# Mutating a minibinder against a DUF3850 domain-containing protein

The target is a DUF3850 domain-containing protein from Weeksellaceae.

Target sequence: MDIHILKLEQPFFNHVFYNKKEFEVRKNDHDFKIGDRLKLVEVVPTPLEPKRFVIKEIKYILKGGQHGIDKDYVILGLKEINQ

Starting binder: MSWEELSEEEKKKRIKEWLEWLGKESDEDLEMYFKYILSDAKDVEVLEKNANILVDVLKDQPPKTIRKVGNALIESGYLSEEIVEKLREIVKKA

The two are predicted to dock like this:
Amino acid sequence: MDIHILKLEQPFFNHVFYNKKEFEVRKNDHDFKIGDRLKLVEVVPTPLEPKRFVIKEIKYILKGGQHGIDKDYVILGLKEINQ
Amino acid sequence: MSWEELSEEEKKKRIKEWLEWLGKESDEDLEMYFKYILSDAKDVEVLEKNANILVDVLKDQPPKTIRKVGNALIESGYLSEEIVEKLREIVKKA
Repeated sequence: MDIHILKLEQPFFNHVFYNKKEFEVRKNDHDFKIGDRLKLVEVVPTPLEPKRFVIKEIKYILKGGQHGIDKDYVILGLKEINQ
Repeated sequence: MSWEELSEEEKKKRIKEWLEWLGKESDEDLEMYFKYILSDAKDVEVLEKNANILVDVLKDQPPKTIRKVGNALIESGYLSEEIVEKLREIVKKA
């Protein structure tokens, strides 16, 4: 089980934080595996301010190169951890 | 409002809040922050330009915060050797 740390801009950070958006589209450069965790860190425009984060588990991976999705990308299906 | 437009008082307030937040983070989250998140060029630039204010504000924090955050700043590699020396002195006294 690996933890991948990724920055996430608004409004998508809020959408994932509040479980409105249950997936992430990312470049396939982190060796993502089902069961790994994402630590998604809020991008805050003002330097040196507290940043929120949310941790999700990867429950599904759709590799690119199909369905019109670029081969360099993956779609990560996410689920809650310890709600 | 950009950091350059802030008064010294407002800069101190933001740095105080930032240090207090870091002092509450777990050791794992703090390590992650400095390794992966603080490397953002905007954060590092502001930190470098306001490093003397940072040192002044940090020495007034609780001893645990001084040691934890001070050591993380020293190890980060983002600050000048002059500032790192000041931080080492503050951590040693904490």

Every structure here is predicted, and every outcome is computed from the modelled interface rather than measured.

## R14D, D29N and Y33F

The first mutant reverses a charge in the binder's first helix with R14D, while D29N and Y33F remove a charge and a hydroxyl from its second. The starting binder cannot be placed reliably on the target, so the old residues have no known partners.

The combination is predicted to be deleterious. Its placement is also uncertain, leaving no contacts to explain the result. The starting design remains the incumbent, the best design so far.

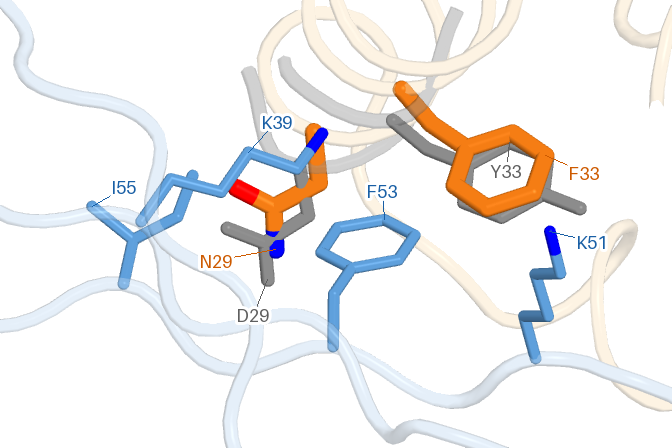
D29N and Y33F near target K39, K51, F53 and I55, with the old binder laid onto the new pose, old side chains in gray, new ones in orange and target residues in blue. In every panel, a dashed line is a polar contact in that particular model; the description keeps to bonds found in a majority of the models.

## W3Y, E25M and M32A

W3Y shrinks an aromatic side chain near the binder's N-terminus, E25M makes an acidic loop position hydrophobic, and M32A trims helix 2. None of the old residues has dependable contacts.

This mutant is predicted to be beneficial and becomes the incumbent. The binder now has a defined position, with Y3 against target L48 and A32 grazing target I5; M25 finds no consistent partner. Removing bulk may let the surfaces meet, although no single mutation can be credited.

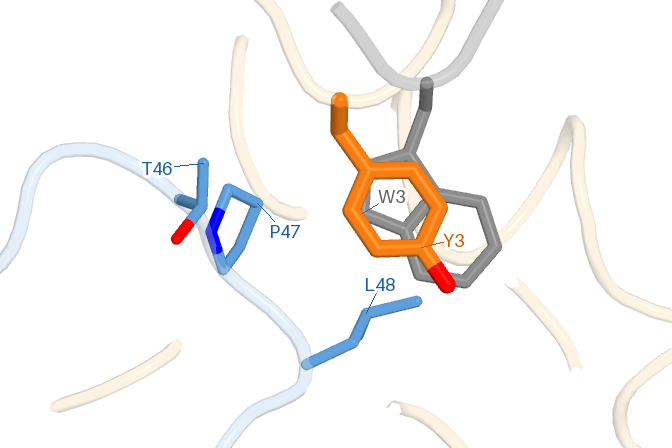
W3Y beside target T46, P47 and L48.

## M1P and D29E

Binder M1, which brushes target T46, becomes proline. D29, which forms a salt bridge from helix 2 to target K39, becomes the longer glutamate.

The pair is predicted to be deleterious and is dropped. The binder's position becomes uncertain again. Altered reach toward the lysine or a stiffer terminus could be responsible.

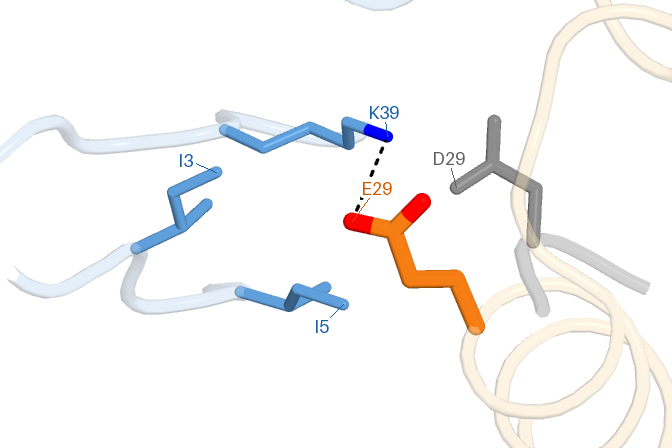
D29E with target I3, I5 and K39.

## R14Y, I15M and I37L

In the incumbent's first helix, R14 hydrogen-bonds to target T46 and forms a salt bridge with target E49, while I15 lightly touches target L48. On helix 2, I37 nestles against target I5, V41 and K51.

Replacing them with tyrosine, methionine and leucine is predicted to be deleterious, and the incumbent stands. No reliable complex emerges. Tyrosine cannot supply arginine's positive charge, and leucine branches differently from isoleucine, so either charge pairing or shape may suffer.

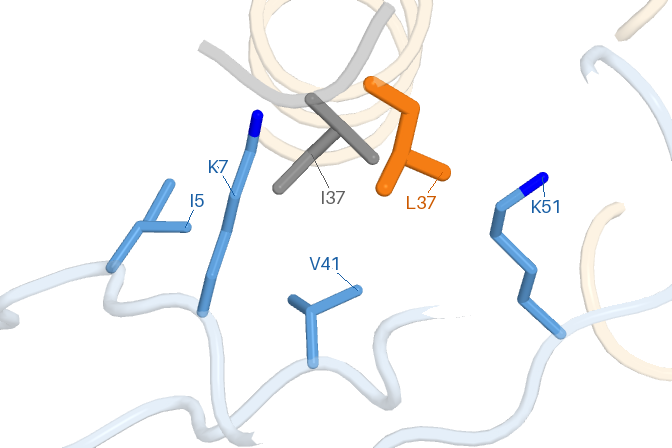
I37L among target I5, K7, V41 and K51.

## R14Q, E17H and L47P

Here binder R14, the partner of target T46 and E49, becomes glutamine. E17H changes a helix 1 residue lying against target P50, and L47P replaces a helix 3 leucine that meets target L48.

The effect is predicted to be strongly deleterious, so none is kept. The mutant has no trustworthy placement. Proline lacks the backbone NH used in helical hydrogen bonds and could distort helix 3, though the other mutations may also contribute.

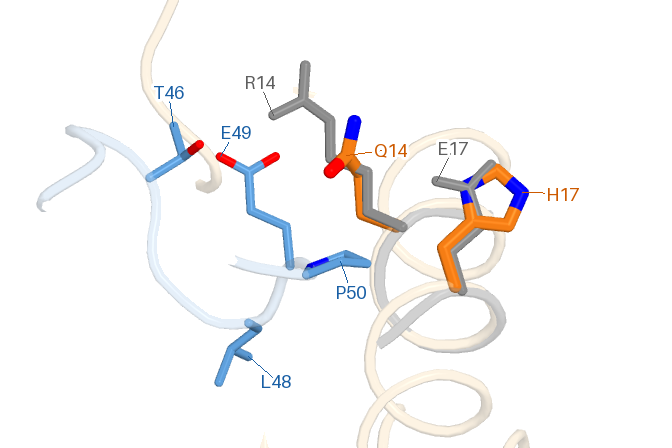
R14Q and E17H laid onto the earlier design's pose, with target T46, L48, E49 and P50.

## Y3F, W18Y and W21F

Three binder aromatics become smaller ones. Y3 rests on target L48; along helix 1, W18 covers target L48 and E49, and W21 covers target P50 and K51.

These mutations are predicted to be deleterious together and are discarded. The docking arrangement is no longer clear, which suggests that simply keeping rings at these positions does not preserve the fit to this target loop.

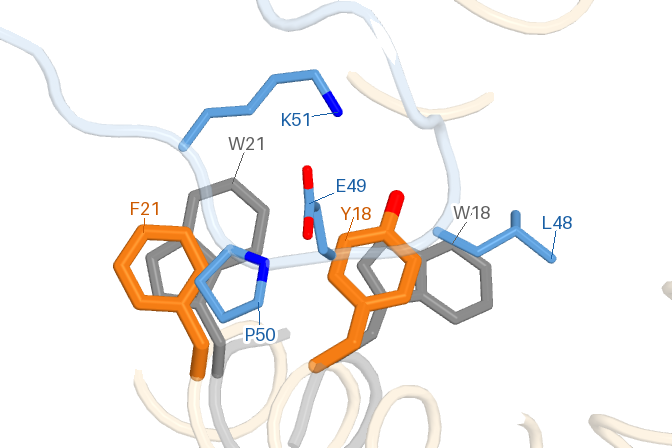
W18Y and W21F overlaid on the earlier pose, beside target L48, E49, P50 and K51.

## Y3F and D29V

Y3F removes the hydroxyl from the binder ring next to target L48. D29V puts a branched hydrophobic residue in place of the acid paired with target K39.

The mutant is predicted to be deleterious, leaving the incumbent unchanged. Its contacts cannot be assigned with confidence. Valine cannot form the salt bridge and is a modest helix former, both plausible costs, but the lost hydroxyl may matter too.

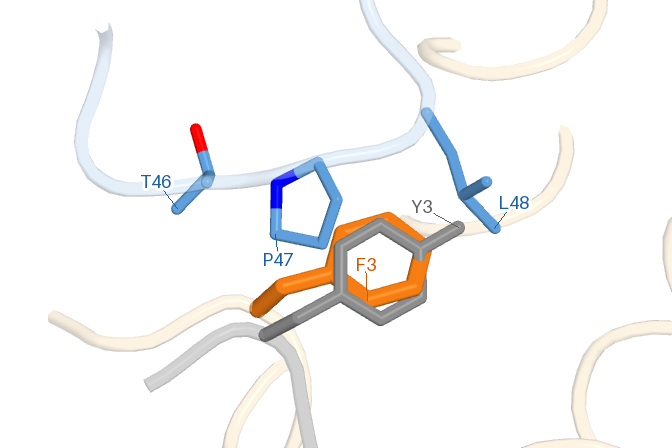
Y3F superimposed on the earlier pose, near target T46, P47 and L48.

## D29E

On its own, D29E adds one methylene to the binder acid that pairs with target K39, preserving its charge.

Even this is predicted to be deleterious, and aspartate stays. The binder loses its defined position, so glutamate can cause trouble without M1P. In this incumbent, the acid's length appears to matter as well as its charge.

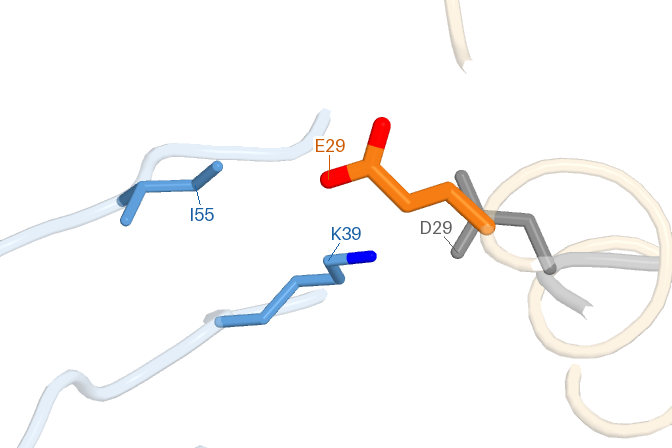
D29E near target K39 and I55.

## Y36R

Binder Y36, on helix 2, makes only glancing contact with target K7. Y36R exchanges its ring for a long, positively charged side chain.

Arginine is predicted to be deleterious and is not retained. The model cannot seat this binder reliably. Repulsion from target K7 is a reasonable, though unconfirmed, explanation.

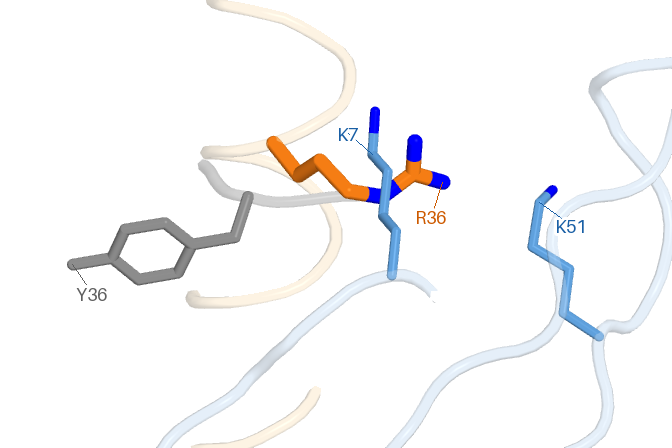
Y36R laid onto the earlier pose, with target K7 and K51.

## E17Q, A32G and D43Q

Two binder acids become glutamines: E17, which contacts target P50, and loop residue D43, which contacts target P47. A32G removes the methyl group that skims target I5.

Together they are predicted to be deleterious, and the incumbent holds. Without a dependable complex, the cause is unclear. Glycine may loosen helix 2, and losing negative charge could weaken attraction to a lysine-rich site.

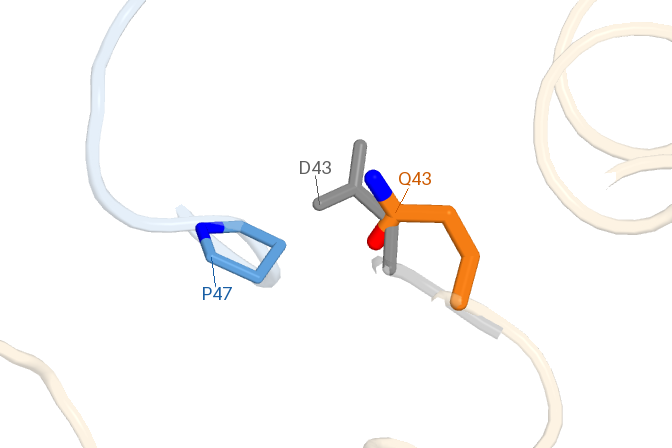
D43Q overlaid on the earlier pose, next to target P47.

## W21F

This single mutation reduces the binder's indole lying against target P50 and K51 to a phenyl ring.

It is predicted to be deleterious, so tryptophan remains. The binder's placement becomes uncertain, as it did when Y3F and W18Y accompanied this change. Phenylalanine may fit this arrangement poorly, though one substitution cannot establish that tryptophan is essential.

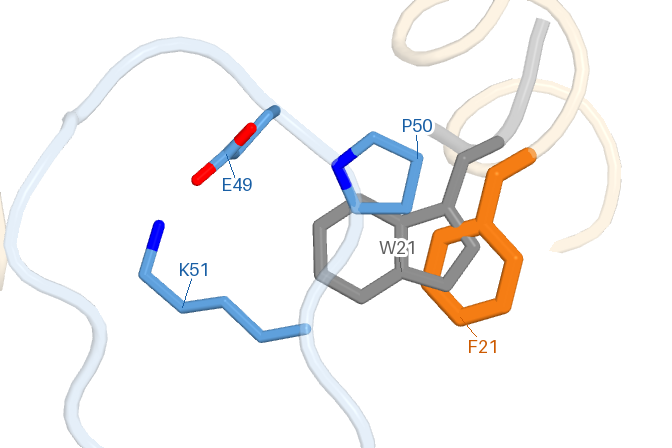
W21F superimposed on the earlier pose, with target E49, P50 and K51.

## E8D, W21Q and Y36V

E8D shortens a helix 1 acid with no regular target partner. W21Q replaces the ring over target P50 and K51 with a polar amide, and Y36V shrinks the residue grazing target K7.

The trio is predicted to be beneficial and is carried forward. The binder shifts on the target: V36 sits against target I5 and K7 and makes a backbone hydrogen bond to K7, while neither D8 nor Q21 keeps a steady contact. Binder Y3 moves from target L48 to E49 and P50, and binder E4 meets target T46. Binder R14 gives up its hydrogen bond to target T46, and binder E17 leaves target P50.

A compact residue at 36 may let helix 2 settle against the target strand, in an arrangement that no longer needs W21. The individual contributions are not separated, however.

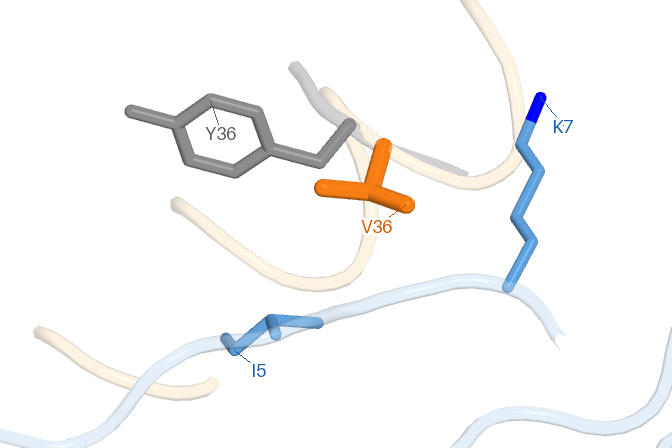
Y36V alongside target I5 and K7.

## D29E with D8, Q21 and V36 in place

Binder D29 still forms a salt bridge with target K39 in the new incumbent. Once more, it alone is lengthened to glutamate.

This time the mutation is predicted to be beneficial, and E29 is adopted. The salt bridge persists. The shifted binder probably presents this position at a distance or angle that suits the longer acid, which would explain how the same mutation gives opposite outcomes in two backgrounds.

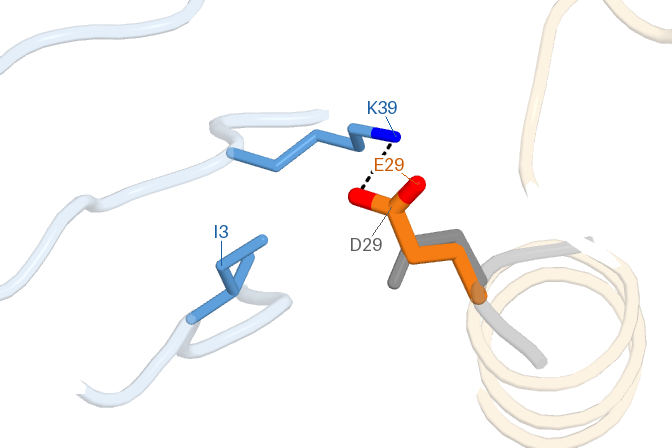
D29E beside target I3 and K39.

## S39K

Binder S39, on helix 2, lies just within reach of target K7. S39K replaces its short hydroxyl-bearing side chain with a long, positive one.

The change is predicted to be beneficial and joins the incumbent. The new lysine has no lasting target contact, and binder W18 loses both its packing against target K51 and its hydrogen bond to that residue's backbone. These contacts do not explain the gain; lysine's greater helix propensity is one possibility.

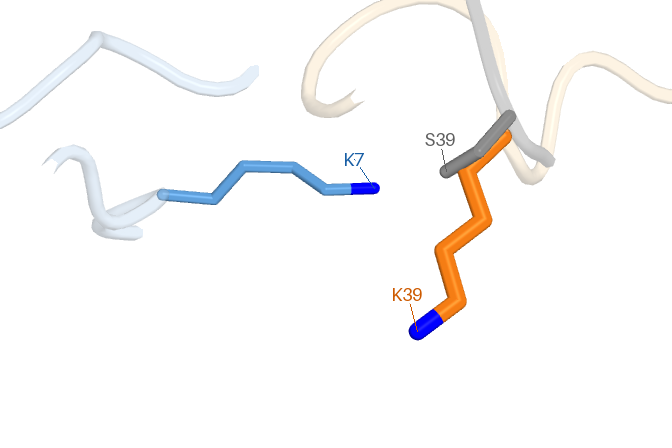
Binder S39K near target K7.

## M25E and V36Y

Two binder positions return to their starting residues. Loop residue M25 now lies against target K39 and F53, while V36 contacts target I5 and K7 and has its backbone hydrogen bond to K7.

The double reversion is predicted to be strongly deleterious and is rejected. E25 still touches target F53 and forms a salt bridge with target K39, but binder E29 loses its own bridge to that lysine. Y36 spreads over target I5, L6 and K7 and hydrogen-bonds to the K7 backbone. Binder W18 regains its hydrogen bond to target K51, and binder Y33 reaches target F53.

New contacts evidently need not improve a design. The two acids may compete for one lysine, or tyrosine's bulk may seat helix 2 less well.

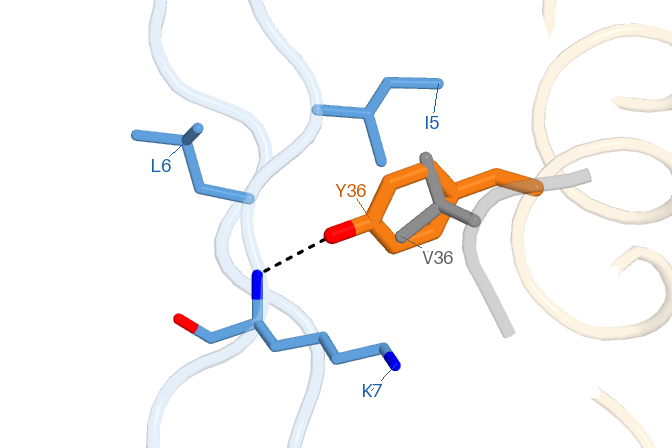
V36Y with target I5, L6 and K7.

## A72G and E75K

Both mutations fall in the binder's fourth helix, where neither old residue consistently touches the target. A72G removes a methyl group, and E75K reverses a charge.

The pair is predicted to be beneficial and is kept. Neither new residue engages the target, so contacts offer no explanation. An indirect effect on the binder's fold or charge distribution is possible.

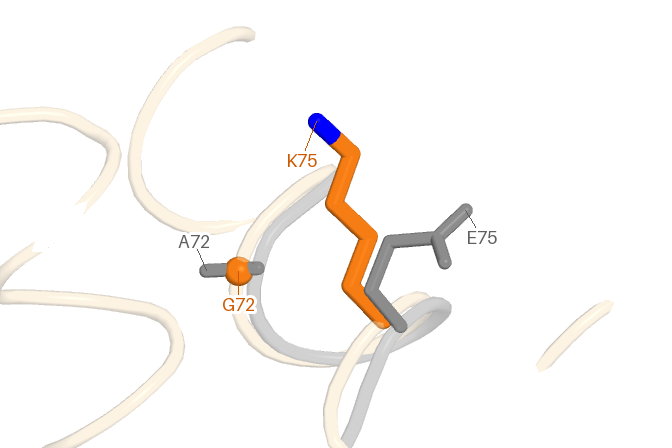
A72G and E75K, with no target residue close enough to be drawn.

## The design with W3Y, E8D, W21Q, E25M, D29E, M32A, Y36V, S39K, A72G and E75K

This last incumbent is the best design overall. It is predicted to be far better than the start, and its interface is modelled with confidence.

Final binder: MSYEELSDEEKKKRIKEWLEQLGKMSDEELEAYFKVILKDAKDVEVLEKNANILVDVLKDQPPKTIRKVGNGLIKSGYLSEEIVEKLREIVKKA

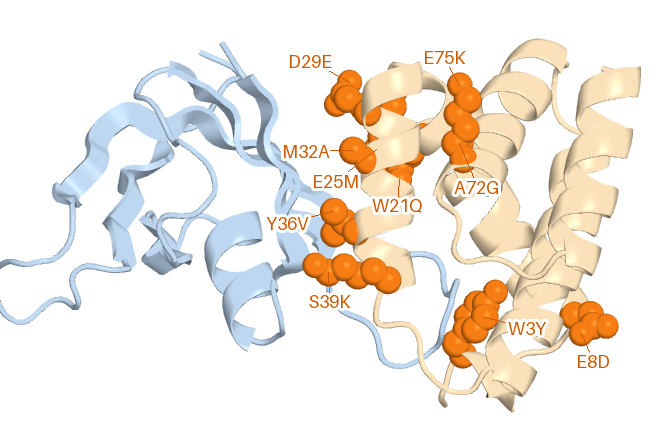
The whole final complex, with the target in pale blue, the binder in pale orange and side chains that differ from the start as orange spheres.

## What this target wants from a binder

The predictions favor a binder that surrounds the target's T46–K51 loop with aromatic and aliphatic side chains. Binder W18 spans target L48 through K51, and binder Y3 meets target T46, E49 and P50. Binder R14 and I15 also touch target P50, while binder L38, V46 and L47 share the hydrophobic target pair P47 and L48. Binder E4 rests against target T46, and binder N50 hydrogen-bonds to the backbone of target P47. None of these binder positions is mutated alone, so their roles rest mainly on the modelled structure.

Along the target's strands, the predictions favor hydrophobic packing flanked by acids. A compact binder V36 meets target I5 and K7, binder Y33 covers target V41, and binder M25 lies against target K39 and F53. Binder E29 and D40 form salt bridges with target K39 and K7, respectively, and the preferred acid length at 29 depends on the background.

The predictions disfavor restoring binder E25 and Y36 together. In the earlier arrangement they also disfavor arginine at 36, phenylalanine at 21, and combinations that replace R14, shrink W18, remove the acid at 29 or put proline in helix 3. Such preferences are worth testing again whenever the binder shifts on the target.